The target is a profilin-5-like protein from Centruroides.

Target sequence: MSWSQYVTRLTNIPVGQGKCIFAAFHNLSDGKCFAQEPSRSPNVSPEEIKCIKRGFNSPGILFTSGVTLKGLRFVYLTSIDNTILARKRNLGCVIIKCPKLHAVLIGIYSCNETVNNVFKQMAEIVESCNYPSI

Starting nanobody, numbered sequentially along the chain: QVQLVESGGGSVQAGGSLRLSCAASGYLSSSNQLAWFRQAPGKGDERVAVINMRSGTTNYADSVKGRFTISQDNAKNTVYLQMNSLKPEDTALYYCASFMRISPRSMETNWGQGTQVTVSS

Computed backbone of the complex, before any changes:
């Protein structure tokens, strides 16, 4: 399955089952996007990815700065393992580090979704990316 | 499911103290993190304090360091926020949340409804 097919799957999940309104893969080395859906949406910038990378290493940075995606500032909630959670009014985000790809998977969802359902869908993709012969 | 109920809010004069409680009505695992957030009028949410339930490690917003203390009583399934040297700027709805990784593909978040803190000059 291509990277584009993975992010398209996340945005095509039925409402209430973990649907993302935006999903993207970014390389952690240079912060560049290599797949996103919707493809016409603004990108998460390399500078925003640089901050996320630092936040995985030192979560206290996110406590102070929040998490910024596409110029939108989300309130940092917590980090658990390779996952950062944040929210902004009617939106939430889940950010999962994919260590074997040296990448992150970003999902933005509306408040009609639970974080558990969004995380489940994203975690399945991250596992597929780490173990592609599933 | 874990349900979180806050208590201990109220009105106090500047320089005063309050202790907020976040009581869990279900099982609150030691693998949880628990945080206090606040929402002041006309401002976005702010994470105030967090405790790792397993390690006891804490972290605080710069605005409350040295004045607020988060702690846990695992026997009572409760987390506290001791707020000292209160300022009018601390006036907000305070609410707690818990976060737990249940399994490699499952996470749970729970939110309280909040307790109002009002600090008058």
């Amino acid at each position: 399955m291509s990277w584009s097919q993975y992010v398209t799957r996340l945005t095509n999940i039925p409402v209430g089952q973990g649907k993302c309104i935006f999903a993207a893969f970014h390389n952690l080395s240079d912060g560049k996007c290599f797949a996103q859906e919707p493809s016409r949406s603004p990108n998460v910038s390399p500078e925003e990815i640089k901050c996320i990378k630092r936040g995985f290493n030192s979560p206290g940075i996110l406590f102070t700065s929040g998490v910024t995606l596409k110029g939108l500032r989300f309130v940092y909630l917590t980090s658990i393992d390779n996952t950062i959670l944040a929210r902004k009014r009617n939106l939430g985000c889940v950010i999962i580090k994919c260590p074997k790809l040296h990448a992150v998977l970003i999902g933005i969802y509306s408040c009609n979704e639970t974080v558990n359902n969004v995380f489940k869908q994203m975690a399945e993709i991250v596992e597929s990316c780490n173990y592609p012969s599933i | 499911q874990v349900q979180l109920v806050e208590s201990g809010g109220g009105s106090v004069q500047a320089g005063g103290s309050l202790r907020l409680s976040c009581a869990a009505s279900g099982y609150l695992s030691s693998s949880n993190q628990l945080a206090w957030f606040r929402q002041a009028p006309g401002k976005g949410d702010e994470r105030v304090a967090v405790i790792n339930m397993r390690s006891g490690t804490t972290n605080y917003a710069d605005s409350v360091k040295g004045r607020f203390t988060i702690s846990q009583d695992n026997a009572k399934n409760t987390v506290y926020l001791q707020m000292n040297s209160l300022k009018p700027e601390d006036t907000a709805l305070y609410y707690c949340a818990s976060f737990m990784r249940i399994s490699p593909r499952s996470m749970e978040t729970n939110w309280g409804q909040g307790t109002q803190v009002t600090v008058s000059s």

All structures and binding outcomes here are a computational model's predictions rather than measurements.

## Phenylalanine at 106

The binder's S106, in the CDR3 loop, only grazes the target's F119. True or false: changing S to F at position 106 strengthens binding.

False; predicted binding gets weaker. The ring settles against the target's N116 instead of F119, so the extra bulk apparently finds no useful hydrophobic partner.

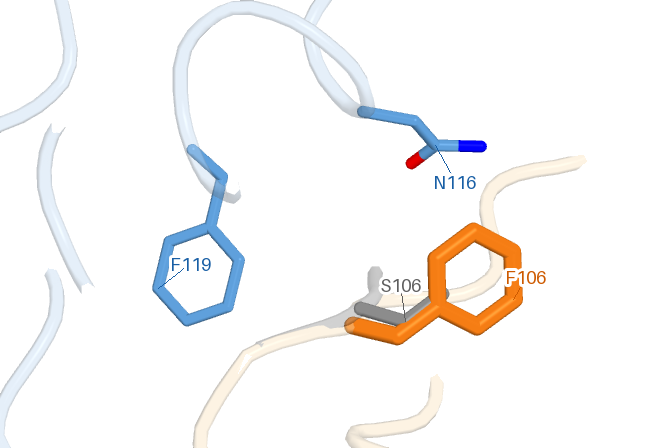
S to F at position 106 near target N116 and F119, with old side chains gray, new ones orange and target residues blue. Throughout, dashed lines are the polar contacts of just the one model drawn; the description keeps to bonds found in a majority of the models.

## Positions 100 and 101

In CDR3, M100 brushes the target's I80, while R101 packs against I80 and F119 and forms a salt bridge with D81. How does changing M to F at position 100 and R to V at position 101 compare with the parent sequence, the best design so far?

It fares worse in the model. F100 makes no lasting contact, and V101 keeps only I80. Losing the salt bridge is a plausible cause, though either change could contribute.

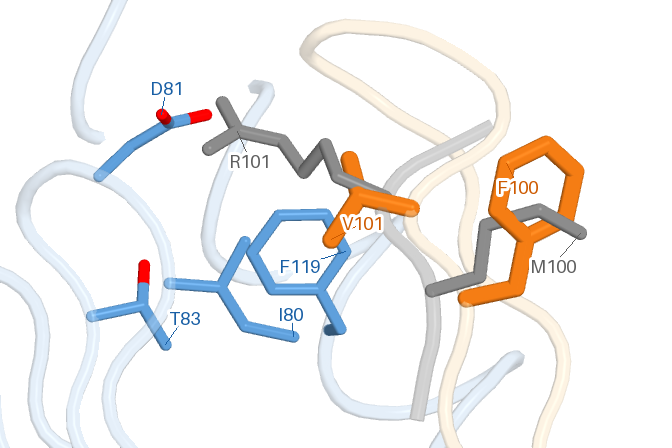
M to F at position 100 and R to V at position 101, with target I80, D81, T83 and F119.

## Leucine at 103

S103 in CDR3 makes only glancing contact with the target's F119. Is binding worse after changing S to L at position 103?

Yes, it is predicted to be far worse. The model cannot place the binder with confidence. So faint an original contact doesn't explain this; perhaps the loop's shape depends on a small, polar residue here.

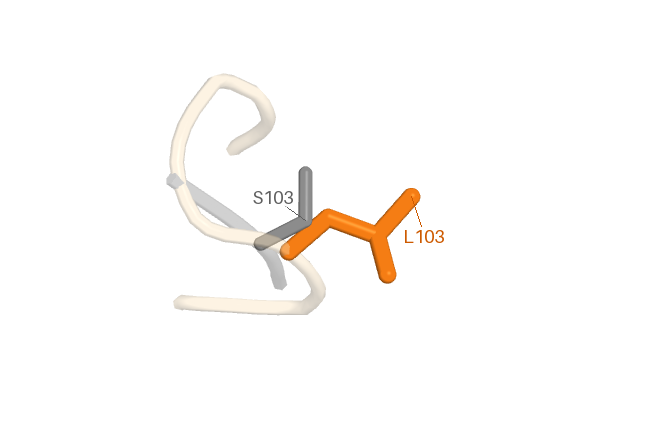
S to L at position 103, with no target residue close enough to draw.

## Glutamate at 101

The binder's R101 pairs its positive charge with the target's D81. True or false: changing R to E at position 101 strengthens binding.

False; computed binding gets much weaker, and no reliable pose emerges. Glutamate would put a negative charge beside D81, probably turning attraction into repulsion.

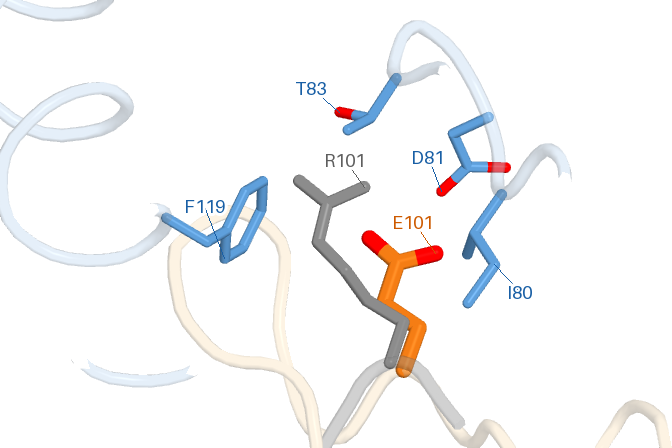
R to E at position 101, with target I80, D81, T83 and F119.

## Positions 99 and 109

CDR3's F99 rests on the target's strand residues L77 and T78, and T109 rests on V115 in a target helix. How does the design fare with F to I at position 99 and T to S at position 109?

The prediction is far worse, with the binder's placement uncertain. Both changes shrink side chains that touch hydrophobic surface, which may loosen the fit, but their effects can't be separated.

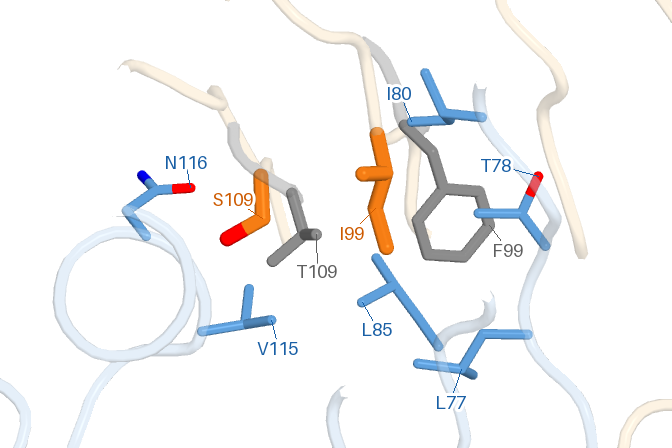
F to I at position 99 and T to S at position 109, with target L77, T78, I80, L85, V115 and N116.

## Positions 99 and 104

While the binder's F99 covers target L77 and T78, P104 in the same loop lightly touches target F119, A123 and E127. Does changing F to G at position 99 and P to V at position 104 make binding worse?

Yes, much worse by the model's estimate, and there is no trustworthy pose. Glycine removes the ring, and valine gives up proline's backbone rigidity. Either could unsettle CDR3.

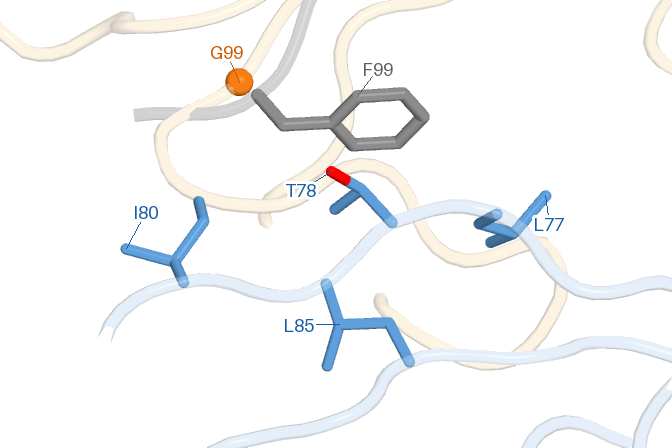
F to G at position 99, laid onto the parent's pose, with target L77, T78, I80 and L85.

## Positions 101 and 107

Alongside R101's salt bridge to target D81, CDR3's M107 lies against target I80, T83, L85 and F119, and its backbone hydrogen-bonds to N116. True or false: R to K at position 101 with M to I at position 107 strengthens binding.

True, predicted binding improves, and this becomes the parent sequence. K101 preserves the salt bridge and packs against I80 and D81. I107 keeps the backbone bond and sits against L85, V115, N116 and F119. Retaining the charge while fitting a less flexible hydrophobic residue against the helix may help, though neither change is tested alone.

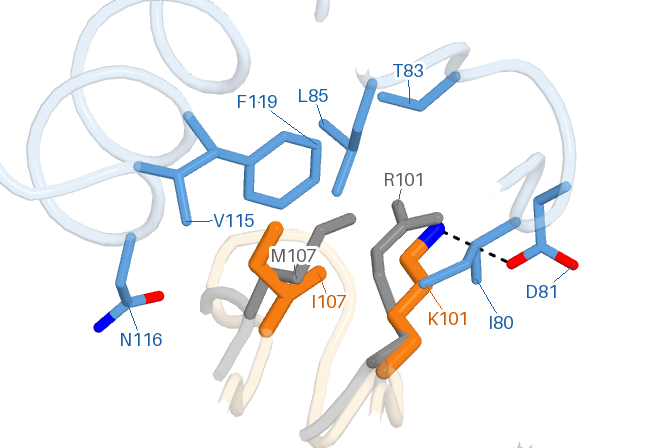
R to K at position 101 and M to I at position 107, with target I80, D81, T83, L85, V115, N116 and F119.

## Positions 100 and 108

The binder's M100 just reaches target I80, and E108, also in CDR3, has no consistent partner. How does M to S at position 100 with E to Y at position 108 compare with the parent sequence?

It fares better in the model, and both changes carry forward. S100 still only skims I80, while Y108 packs against target N116. That new contact may account for the gain, although the serine could matter too. The improvement comes despite binder N59 losing contact with target F63, and binder I107 with target L85.

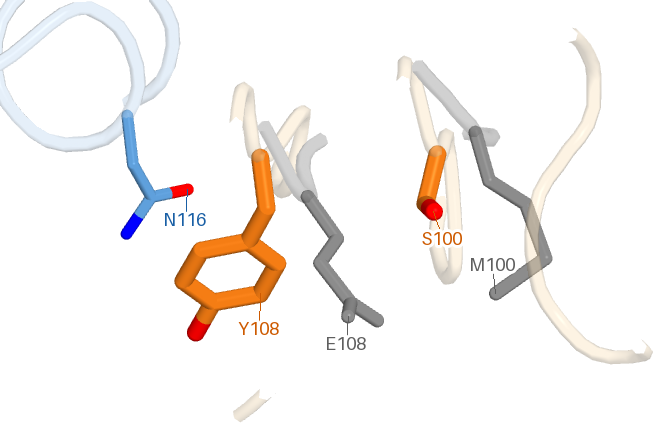
M to S at position 100 and E to Y at position 108, with target N116.

## Leucine at 109

The binder's T109 leans on the target's V115. Is the design with T to L at position 109 a worse binder than its parent?

Yes, it is expected to be worse. Leucine still touches V115, but binder Q33 loses its hydrogen bond to the target's S79 backbone, and binder R105 its salt bridge to target E124. Leucine's shape may nudge the binder out of position.

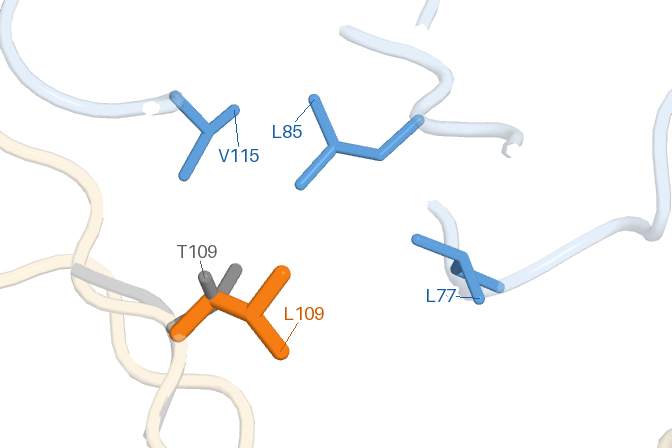
T to L at position 109, with target L77, L85 and V115.

## Threonine at 105

CDR3's R105 forms salt bridges with E124 and E127 on the target helix. True or false: changing R to T at position 105 strengthens binding.

False; modelled binding weakens. T105 packs against target A123, but the salt bridges are gone. A short, neutral side chain seems a poor match for this acidic patch.

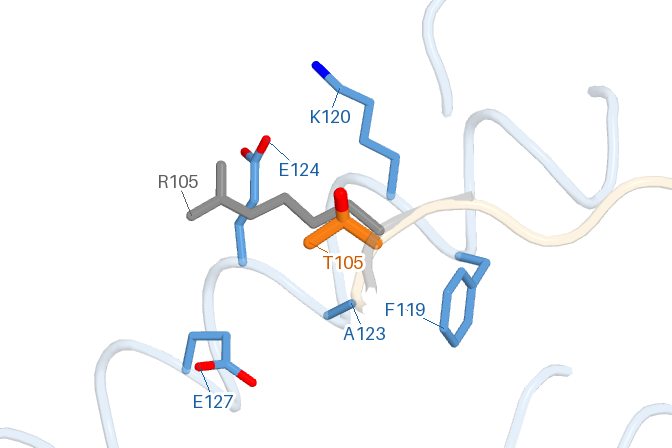
R to T at position 105, with target F119, K120, A123, E124 and E127.

## Positions 33 and 109

Q33 in CDR1 hydrogen-bonds to the target's T78 and the backbone of S79, while binder T109 contacts target V115. How does Q to R at position 33 with T to S at position 109 fare?

It is predicted to fare worse. R33 loses the hydrogen bonds and S109 hardly reaches V115, although binder N59 regains target F63. Either weakened site could explain the drop.

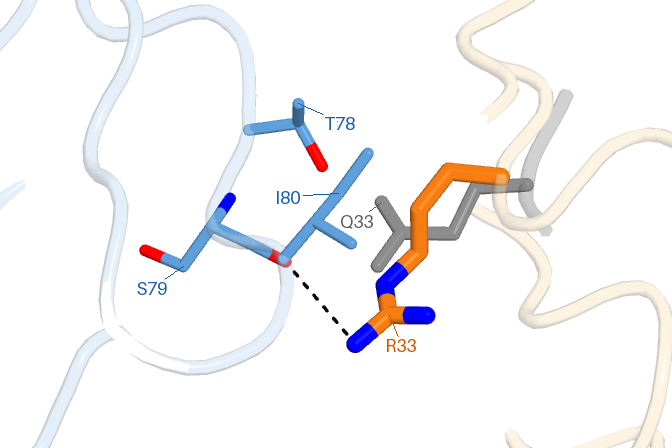
Q to R at position 33, with target T78, S79 and I80.

## Isoleucine at 109

The parent sequence still has T109 against the target's V115. Is binding worse with T to I at position 109?

No, predicted binding is better, making this the new parent. I109 touches both V115 and L85 on the target, and binder N59 returns to target F63. Isoleucine, like threonine, branches right next to the backbone, whereas leucine and serine do not. It likely preserves that fit while adding hydrophobic surface.

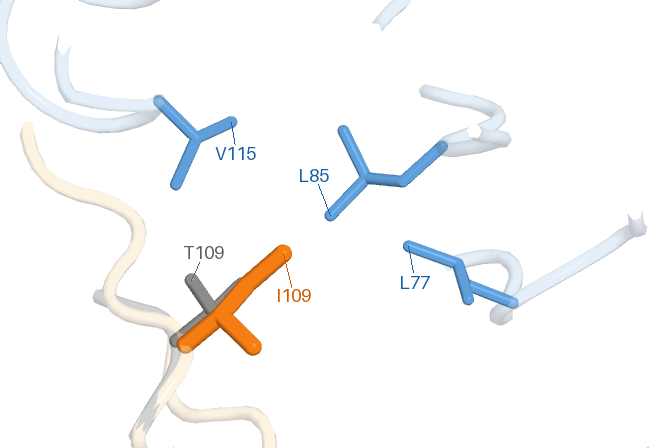
T to I at position 109, with target L77, L85 and V115.

## Positions 54 and 56

Neither R54 nor G56 in CDR2 stays in contact with the target. True or false: R to A at position 54 with G to S at position 56 strengthens binding.

False; computed binding is essentially unchanged, so the parent stays. Binder A61 picks up target F63, but both new residues remain off the interface, probably explaining the lack of effect.

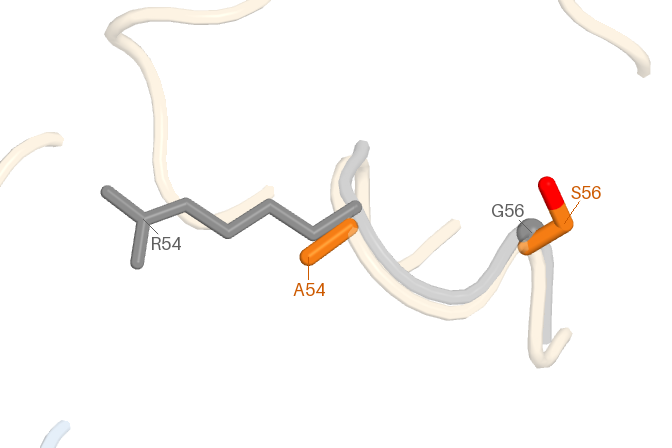
R to A at position 54 and G to S at position 56, with no target residue near enough to show.

## Positions 28 and 56

Like G56, CDR1's L28 has no regular target contact. How does L to V at position 28 with G to S at position 56 compare with the parent sequence?

It fares about equally in the model and is not kept. Neither replacement engages the target, which suggests these positions have little say in binding.

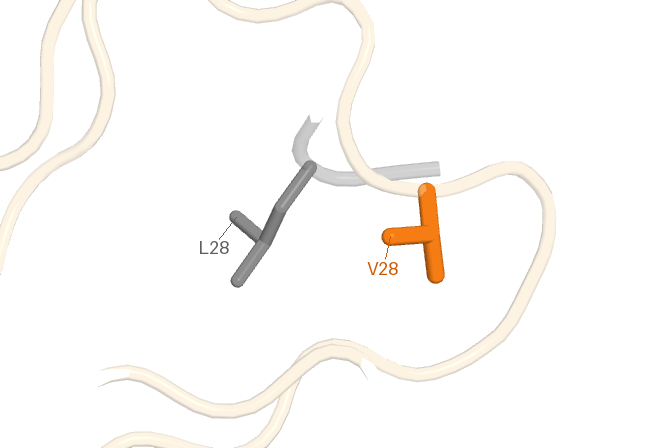
L to V at position 28, with no target residue within drawing range.

## Positions 28 and 54

The binder's L28 and R54 both lack a steady partner on the target. Is binding worse with L to V at position 28 and R to A at position 54?

No, the predictions are comparable, and the parent stands. The new residues also stay clear of the target. Binder Y95 stops packing against target R87 and binder S106 loses a hydrogen bond to target N116, apparently at little cost.

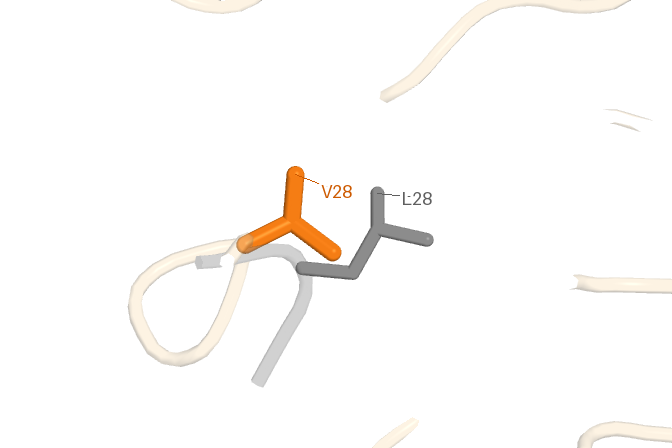
L to V at position 28, with no target residue close enough to appear.

## What this target wants

The best design carries S100, K101, I107, Y108 and I109, all in CDR3. It is predicted to bind far better than the starting nanobody, with a confidently modelled interface.

Its sequence: QVQLVESGGGSVQAGGSLRLSCAASGYLSSSNQLAWFRQAPGKGDERVAVINMRSGTTNYADSVKGRFTISQDNAKNTVYLQMNSLKPEDTALYYCASFSKISPRSIYINWGQGTQVTVSS

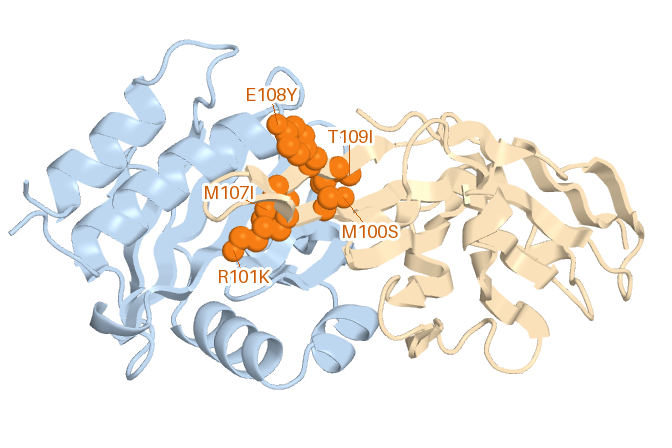
The final complex, with the target pale blue, the binder pale orange and side chains that differ from the start as orange spheres.

The predictions favor positive charge at binder positions 101 and 105, facing the target's D81 and its E124 and E127. Between these acidic sites and the target's strands, they favor well-fitted hydrophobic residues: binder F99 on L77 and T78, I107 on T83 and F119, and I109 on L85 and V115. Target N116 takes hydrogen bonds from the binder's S106, Y108 and I107 backbone, and Q33 supplies them to target T78 and S79.

The nanobody's framework also contributes, though no design varies it. Binder F37 and W111 cover target L77, D45 and Y95 engage target R87, and R47 joins CDR2's V50 and N59 around target F63.

The model argues against acid at binder position 101, losing the charge at 105, bulky hydrophobic residues at 103 or 106, and leucine at 109. Designs that replace F99 or Q33 also do poorly, though always alongside another change. The substitutions tried at 28, 54 and 56 make little predicted difference.